Substitutions in a nanobody designed against a cyclic nucleotide-binding domain-containing protein

The target was a cyclic nucleotide-binding domain-containing protein from Nocardioidaceae: MRRDRFAPDPETIARLKELSGLNDNDVQKVAELGRLVHLPDSWSLILETTPADAAYYILEGEVSVRRGGEEVATLGPGTFIGEAAIMNHSIRSAAVVTKTEVTALNFTPESGRELVAAVPSIGEAIAEADAERTADNAGE

The starting nanobody, numbered sequentially along its chain, was: QVQLVETGGGLVQPGGSLRLSCTASGFVSFFGIMTWYRQAPGKQRELVAVIYTISGSTNYTDSVRGRFTISRDNTKNMVYLQMNSLKPEDTAVYYCNVNGLSSWGQGTQVTVSS

Predicted complex (target, then binder):
Amino acid sequence: MRRDRFAPDPETIARLKELSGLNDNDVQKVAELGRLVHLPDSWSLILETTPADAAYYILEGEVSVRRGGEEVATLGPGTFIGEAAIMNHSIRSAAVVTKTEVTALNFTPESGRELVAAVPSIGEAIAEADAERTADNAGE
Amino acid sequence: QVQLVETGGGLVQPGGSLRLSCTASGFVSFFGIMTWYRQAPGKQRELVAVIYTISGSTNYTDSVRGRFTISRDNTKNMVYLQMNSLKPEDTAVYYCNVNGLSSWGQGTQVTVSS
Repeated sequence: MRRDRFAPDPETIARLKELSGLNDNDVQKVAELGRLVHLPDSWSLILETTPADAAYYILEGEVSVRRGGEEVATLGPGTFIGEAAIMNHSIRSAAVVTKTEVTALNFTPESGRELVAAVPSIGEAIAEADAERTADNAGE
Repeated sequence: QVQLVETGGGLVQPGGSLRLSCTASGFVSFFGIMTWYRQAPGKQRELVAVIYTISGSTNYTDSVRGRFTISRDNTKNMVYLQMNSLKPEDTAVYYCNVNGLSSWGQGTQVTVSS
């Protein structure tokens, strides 16, 4: 019989704290709500113009952000990718592909909403970032 | 390809102030972690200040704490470094980094001398 839950990995906790600047309580909540995933290089996390169904917080590695087949940015540890899935159902404005092996915390729309409720500063940051994306048709 | 552009540097007397700005051309979200680094001639690039968007917290290397302030304006895709009470030791080229971008801008020169 599988446990109903388990404690987050201590290494994940330490890295999350280092990257986020969150206090211990909030770090614990983020780690409990996210699912740790390990992704190989050249892996497609997000396809352009698809419905938002996942968000990722990068712990290790780098990702390429692409629009129309062109790389427009490389993002690394300490960033959220695909946060639109947390804010609401919206169309992806860019594709995201790993450039290296990536370790990340994965969130569904449901666990993302729980995250925002549990750690309000993340919700504020996501809302601020979503407002910036108005020019990119990051609508709902 | 995203380019980072640092501005606001210059020549200033000890005790003076400067405000550095960092902008990014192209598609970049200032969501995550933003940092300022500096590099004096013959030295390694060193961390100066960091701002974490998801916690709202900031941190600084000891030599600038209380004198420098990092801030951001997400609506304008801007990161700032307000530098007060400048000392000759602050002379360096200052670089920003946004969300772990692997490419660097040309930096902005800050020179503090009498």

All structures and changes in binding described here were predicted, not measured.

The first mutant combined F31Y in CDR1 with S102K in CDR3. The binder's Phe31 had packed against target Phe80, Glu83, Ala125, Ile126 and Ala129, while Ser102 only grazed target Glu62 and Thr74. With both substitutions applied, binding was presumably reduced. No reliable bound structure emerged, and the effects of the added hydroxyl and the added charge could not be separated.

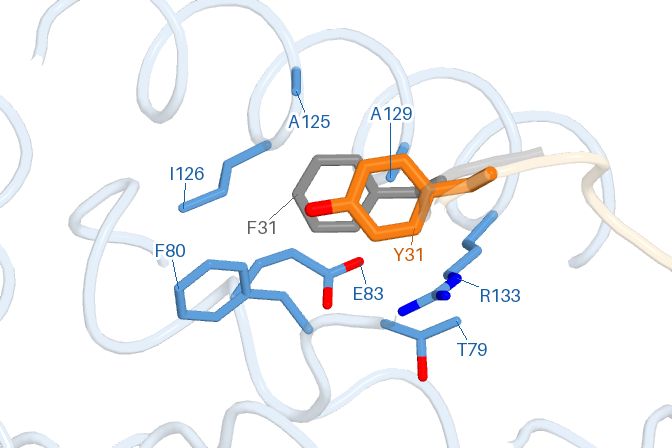
F31Y near target Phe80, Glu83, Ala125, Ile126 and Ala129, with the old side chain gray, the new one orange and target residues blue. In every panel, a dashed line is a polar contact in that particular model; the description keeps to bonds found in a majority of the models.

F31I alone changed the same aromatic residue to a branched aliphatic one. The result was a probable improvement. Ile31 kept the packing partners of phenylalanine and added a backbone hydrogen bond with target Phe80, while the binder's Val2 formed another with target Val72. The smaller side chain may have let the backbones approach more closely. This mutant became the current lead.

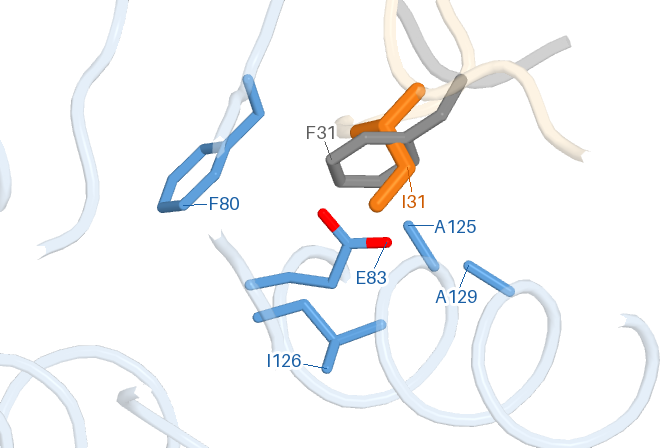
F31I among target Phe80, Glu83, Ala125, Ile126 and Ala129.

Next came F30S, at a CDR1 residue with no consistent target contact. This mutant was predicted to bind far more weakly than the current lead, and it could not be placed reliably on the target. The contacts did not explain the loss.

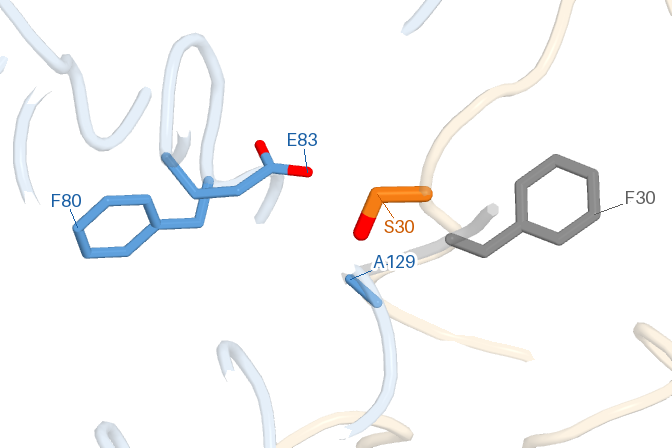
F30S, superimposed on the earlier design's pose, with target Phe80, Glu83 and Ala129.

S102V replaced a serine that likewise had no lasting hold on the target. The likely effect was that binding became neither stronger nor weaker. Val102 packed against target Thr74, and contact with target Leu75 passed from the binder's Asn99 to Leu101. These changes apparently added little, and the substitution was not kept.

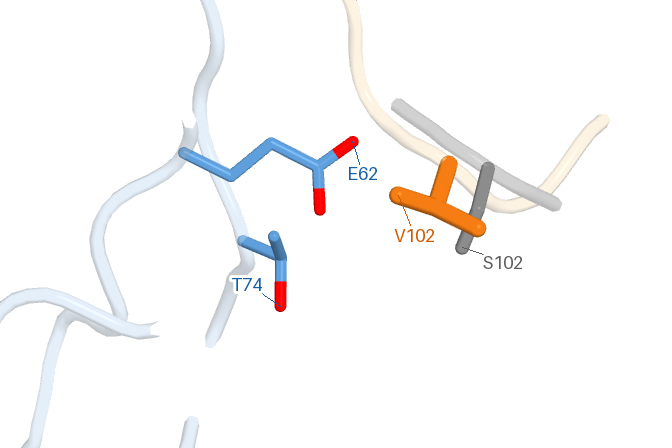
S102V beside target Glu62 and Thr74.

N99A shortened a CDR3 residue that had touched target Leu75, shared a backbone hydrogen bond with Gly76 and hydrogen-bonded to Thr79. If this substitution were made, the binder would be expected to bind much worse. No dependable complex was obtained. Alanine lacks the side-chain amide, which may have helped anchor the loop.

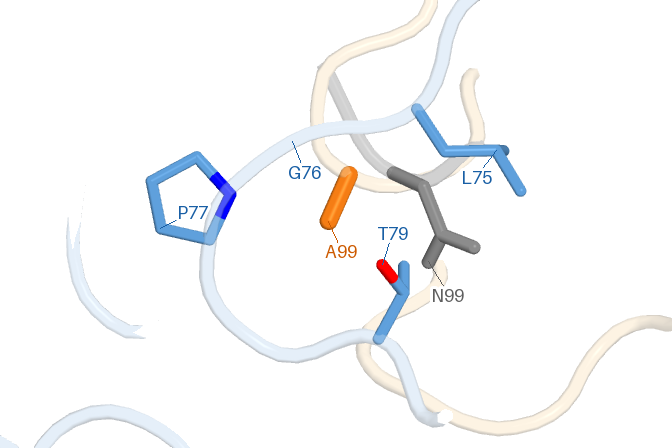
N99A near target Leu75, Gly76, Pro77 and Thr79.

I33F enlarged a CDR1 residue that lay against target Leu19 and Gly78. With it applied, binding was presumably reduced. Phe33 retained only the Gly78 contact. Although the binder's Phe27 and Tyr52 gained contacts, its Val2 and Asn99 lost their backbone hydrogen bonds to the target, suggesting that the ring disturbed the wider fit.

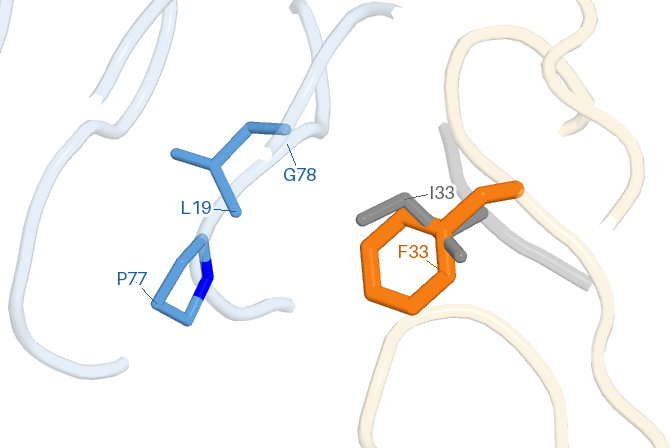
I33F with target Leu19, Pro77 and Gly78.

Y52F removed the hydroxyl from a CDR2 tyrosine resting on target Leu19, Ser20 and Gly21. The outcome was a probable large impairment. Phe52 touched the same residues, but the binder shifted on the target and its Asn99 left target Leu75. The hydroxyl seemed to matter, although no hydrogen bond in the current lead accounted for this.

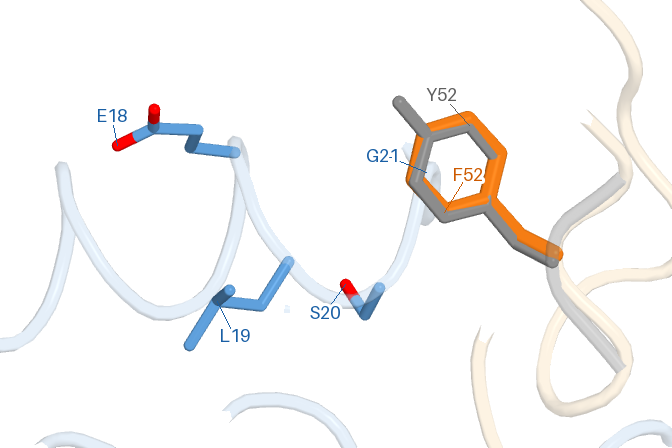
Y52F against target Glu18, Leu19, Ser20 and Gly21.

Y52W placed a larger ring against that same stretch. This mutant was predicted to bind more weakly than the current lead. Trp52 kept the packing and hydrogen-bonded to the backbone of target Glu18 and Leu19. CDR3 exchanged its bond with target Gly76 for bonds to Thr74 and Pro77, and the binder's Ile33 left target Gly78. A polar group on the ring may explain why tryptophan fared less badly than phenylalanine, while its bulk perhaps displaced neighboring contacts.

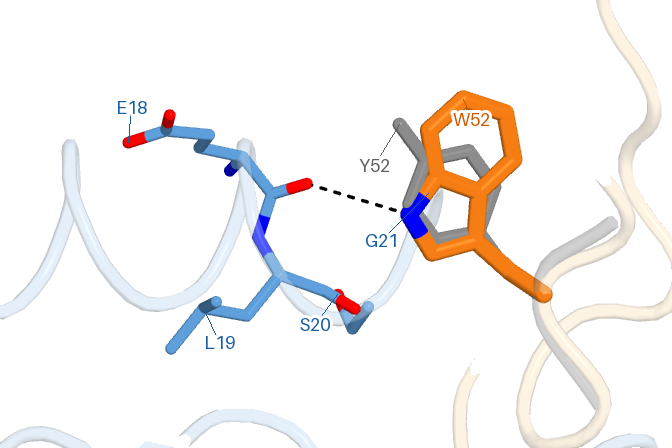
Y52W against target Glu18, Leu19, Ser20 and Gly21.

The next mutant paired S55A in CDR2 with S102V. The binder's Ser55 had hydrogen-bonded to the backbone of target Ser20 and packed against Gly21 and Leu22, whereas Ser102 had no regular partner. The likely effect was that binding became stronger. Ala55 gave up the hydrogen bond but kept the packing, which a methyl group may suit. Val102 touched target Glu62 and Thr74, and the backbones of binder Val102 and Gly100 bonded to target Thr74 and Gly76, respectively. Since S102V alone had been neutral, the gain probably required S55A, by itself or in combination. Both were carried into the current lead.

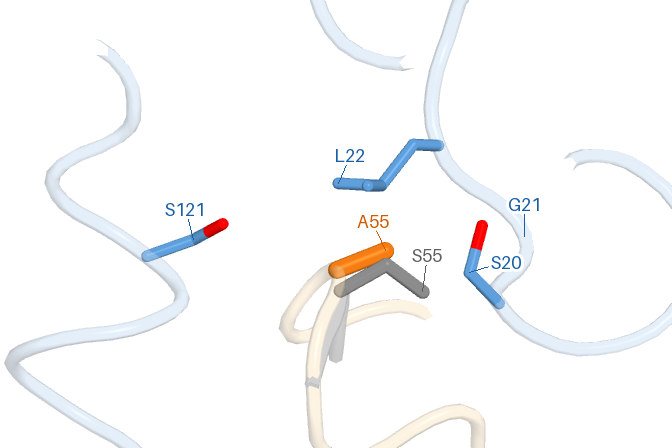
S55A near target Ser20, Gly21, Leu22 and Ser121.

I31H replaced the isoleucine packed against target Phe80, Glu83, Ile126 and Ala129. If this substitution were made, the binder would be expected to bind much worse. His31 touched only Phe80, and the binder's Asn99 lost a hydrogen bond to target Thr79. A flat, polar imidazole was probably a poor match for this largely nonpolar site.

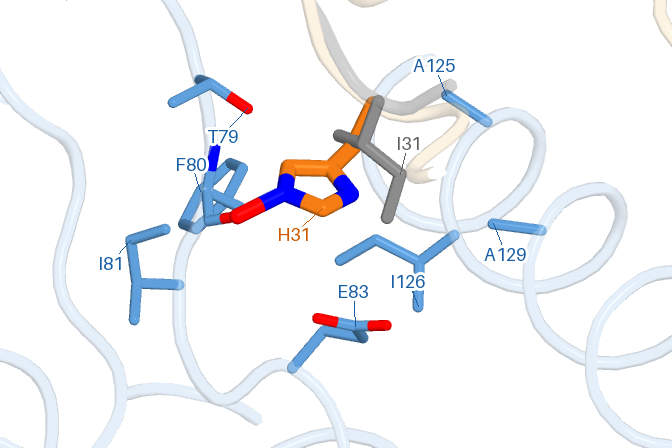
I31H near target Phe80, Glu83, Ile126 and Ala129.

I33N altered a residue that by now only brushed target Leu19 and Gly78. With it applied, binding was presumably much enhanced. Asn33 hydrogen-bonded to the backbone of Leu19, although the binder's Asn99 lost its bond to target Thr79. A compact amide apparently satisfied a backbone group that the isoleucine side chain could not. This mutant became the current lead.

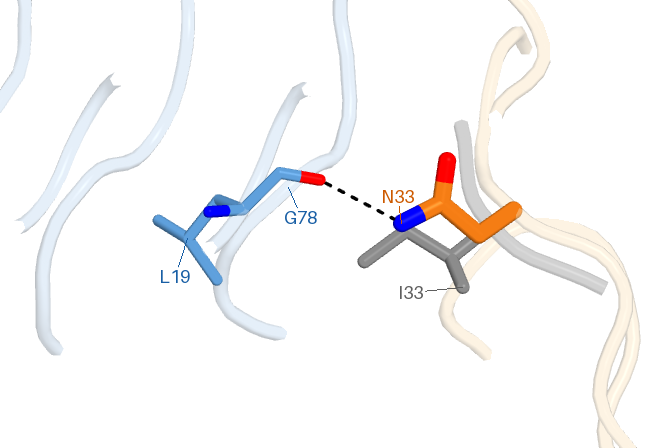
I33N beside target Leu19 and Gly78.

F30M and I31N were then combined. The binder's Phe30 now packed against target Val65 and Leu75, while Ile31 occupied the site between Phe80 and the helix bearing Ala125, Ile126 and Ala129. The result was a probable impairment. Met30 merely skimmed target Ala129 and Glu132, and Asn31 bonded to the backbone of Phe80 but packed only against Ala129. Lost nonpolar contact was a plausible cause, though neither substitution was isolated.

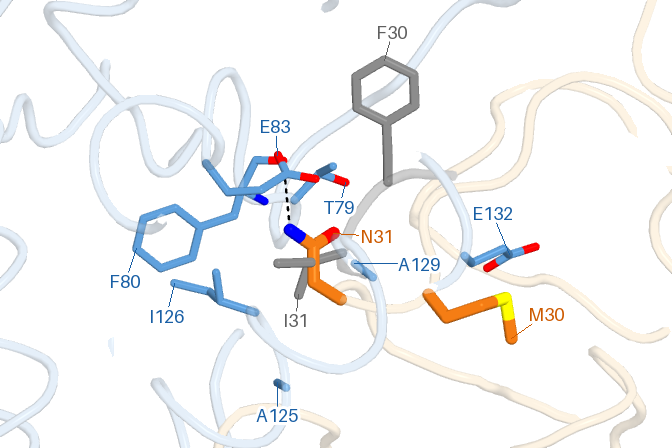
I31N and F30M near target Phe80, Ile126, Ala129 and Glu132.

F30S was tried again, this time removing a ring that rested on target Val65 and Leu75. The mutant was predicted to bind about as strongly as the current lead and was not adopted. Ser30 made only faint contact with target Leu75, Thr79, Phe80 and Ile81. Given its earlier cost, the substitutions acquired since may have made the binder less dependent on Phe30.

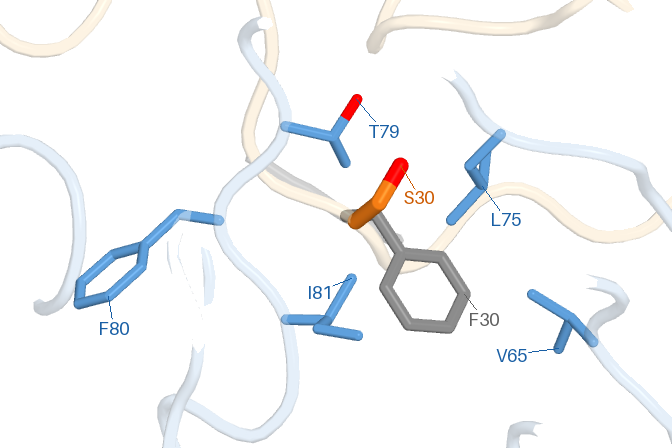
F30S with target Val65, Leu75, Thr79, Phe80 and Ile81.

Another mutant joined F30S to I54W in CDR2. Phe30 had the contacts just described, and the binder's Ile54 packed against target Ser20, Tyr57 and Ile122, with a backbone hydrogen bond to Ser121. The likely effect was little change in binding. Ser30 again made only light contact, while Trp54 kept the isoleucine's partners and also reached target Val30 and Phe80. The site seemed to accept extra bulk without rewarding it, and the current lead stood.

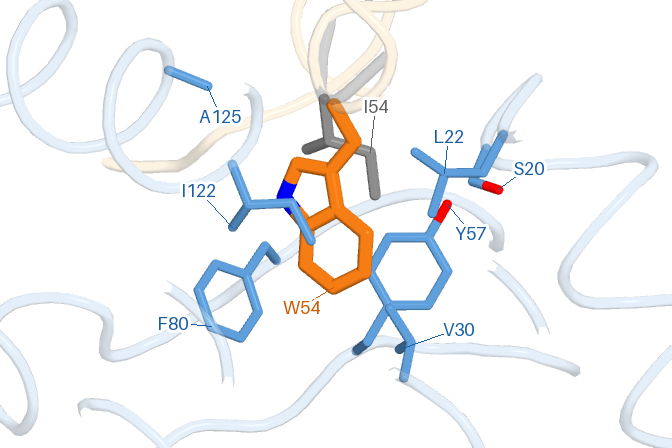
I54W among target Ser20, Val30, Tyr57, Phe80 and Ile122.

I54L exchanged that same isoleucine for its isomer. If this substitution were made, the binder would be expected to bind about equally well. Leu54 traded target Ser20 for Phe80 and retained Tyr57, Ile122 and the bond to Ser121. Exact hydrophobic shape appeared unimportant here, and Ile54 was kept.

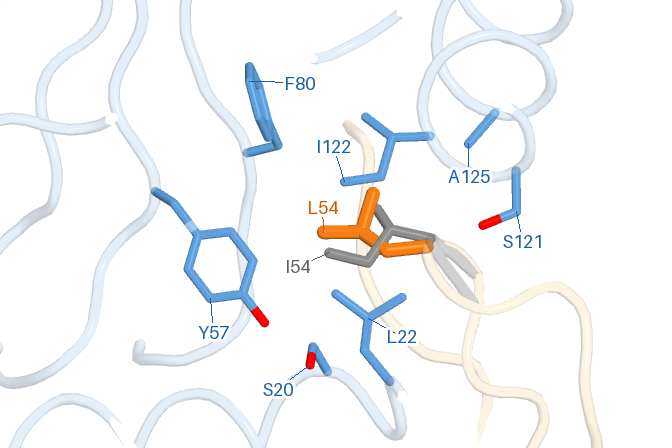
I54L near target Ser20, Tyr57, Phe80, Ser121 and Ile122.

N33Y replaced the asparagine bonded to the backbone of target Leu19. With it applied, binding was presumably much reduced. Tyr33 bonded instead to the backbone of target Pro77 and packed against Gly78, while the binder's Ile54 and Val102 lost contact with target Ser20 and Leu75, respectively. As with phenylalanine, the ring was probably too large for this position.

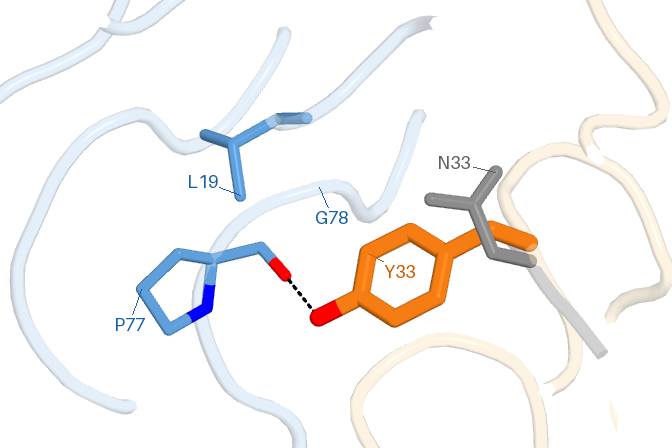
N33Y with target Leu19, Pro77 and Gly78.

The best design overall carried F31I, I33N, S55A and S102V. It was predicted to bind far better than the starting nanobody, and its interface was modelled with confidence.

Its sequence was: QVQLVETGGGLVQPGGSLRLSCTASGFVSFIGNMTWYRQAPGKQRELVAVIYTIAGSTNYTDSVRGRFTISRDNTKNMVYLQMNSLKPEDTAVYYCNVNGLVSWGQGTQVTVSS

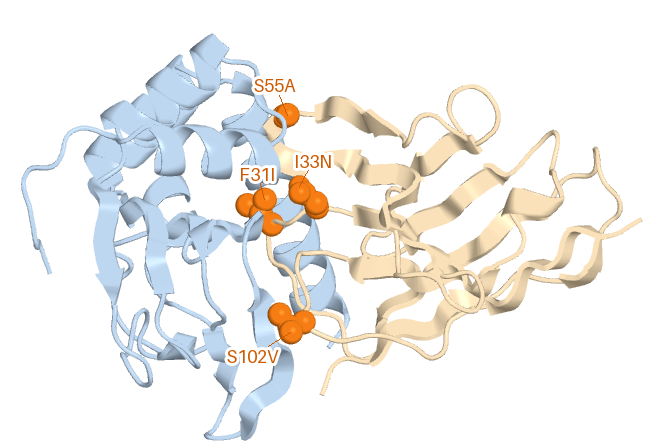
The final complex, with the target pale blue, the binder pale orange and the side chains that differ from the start as orange spheres.

Against this target, the predictions favored a branched hydrophobic residue at binder position 31, between target Phe80 and the Ala125 to Ala129 helix, and a compact amide at position 33 to engage the Leu19 backbone. In CDR2 they favored tyrosine at 52 against target Leu19 to Gly21 and a hydrophobic residue at 54, where shape mattered little. Alanine at 55 was favored together with valine at 102, which joined Gly100 and Leu101 along target Thr74 to Gly76. The binder's framework added a backbone bond from Val2 to target Val72 and a salt bridge from Arg72 to target Glu132.

The predictions argued against aromatic rings at binder position 33, histidine and possibly other polar residues at 31, and phenylalanine or tryptophan at 52. They also argued for keeping Asn99 and for caution with Phe30: the former was not a consistent contact in the final complex but had been costly to remove earlier, and the latter proved dispensable only in the improved binder.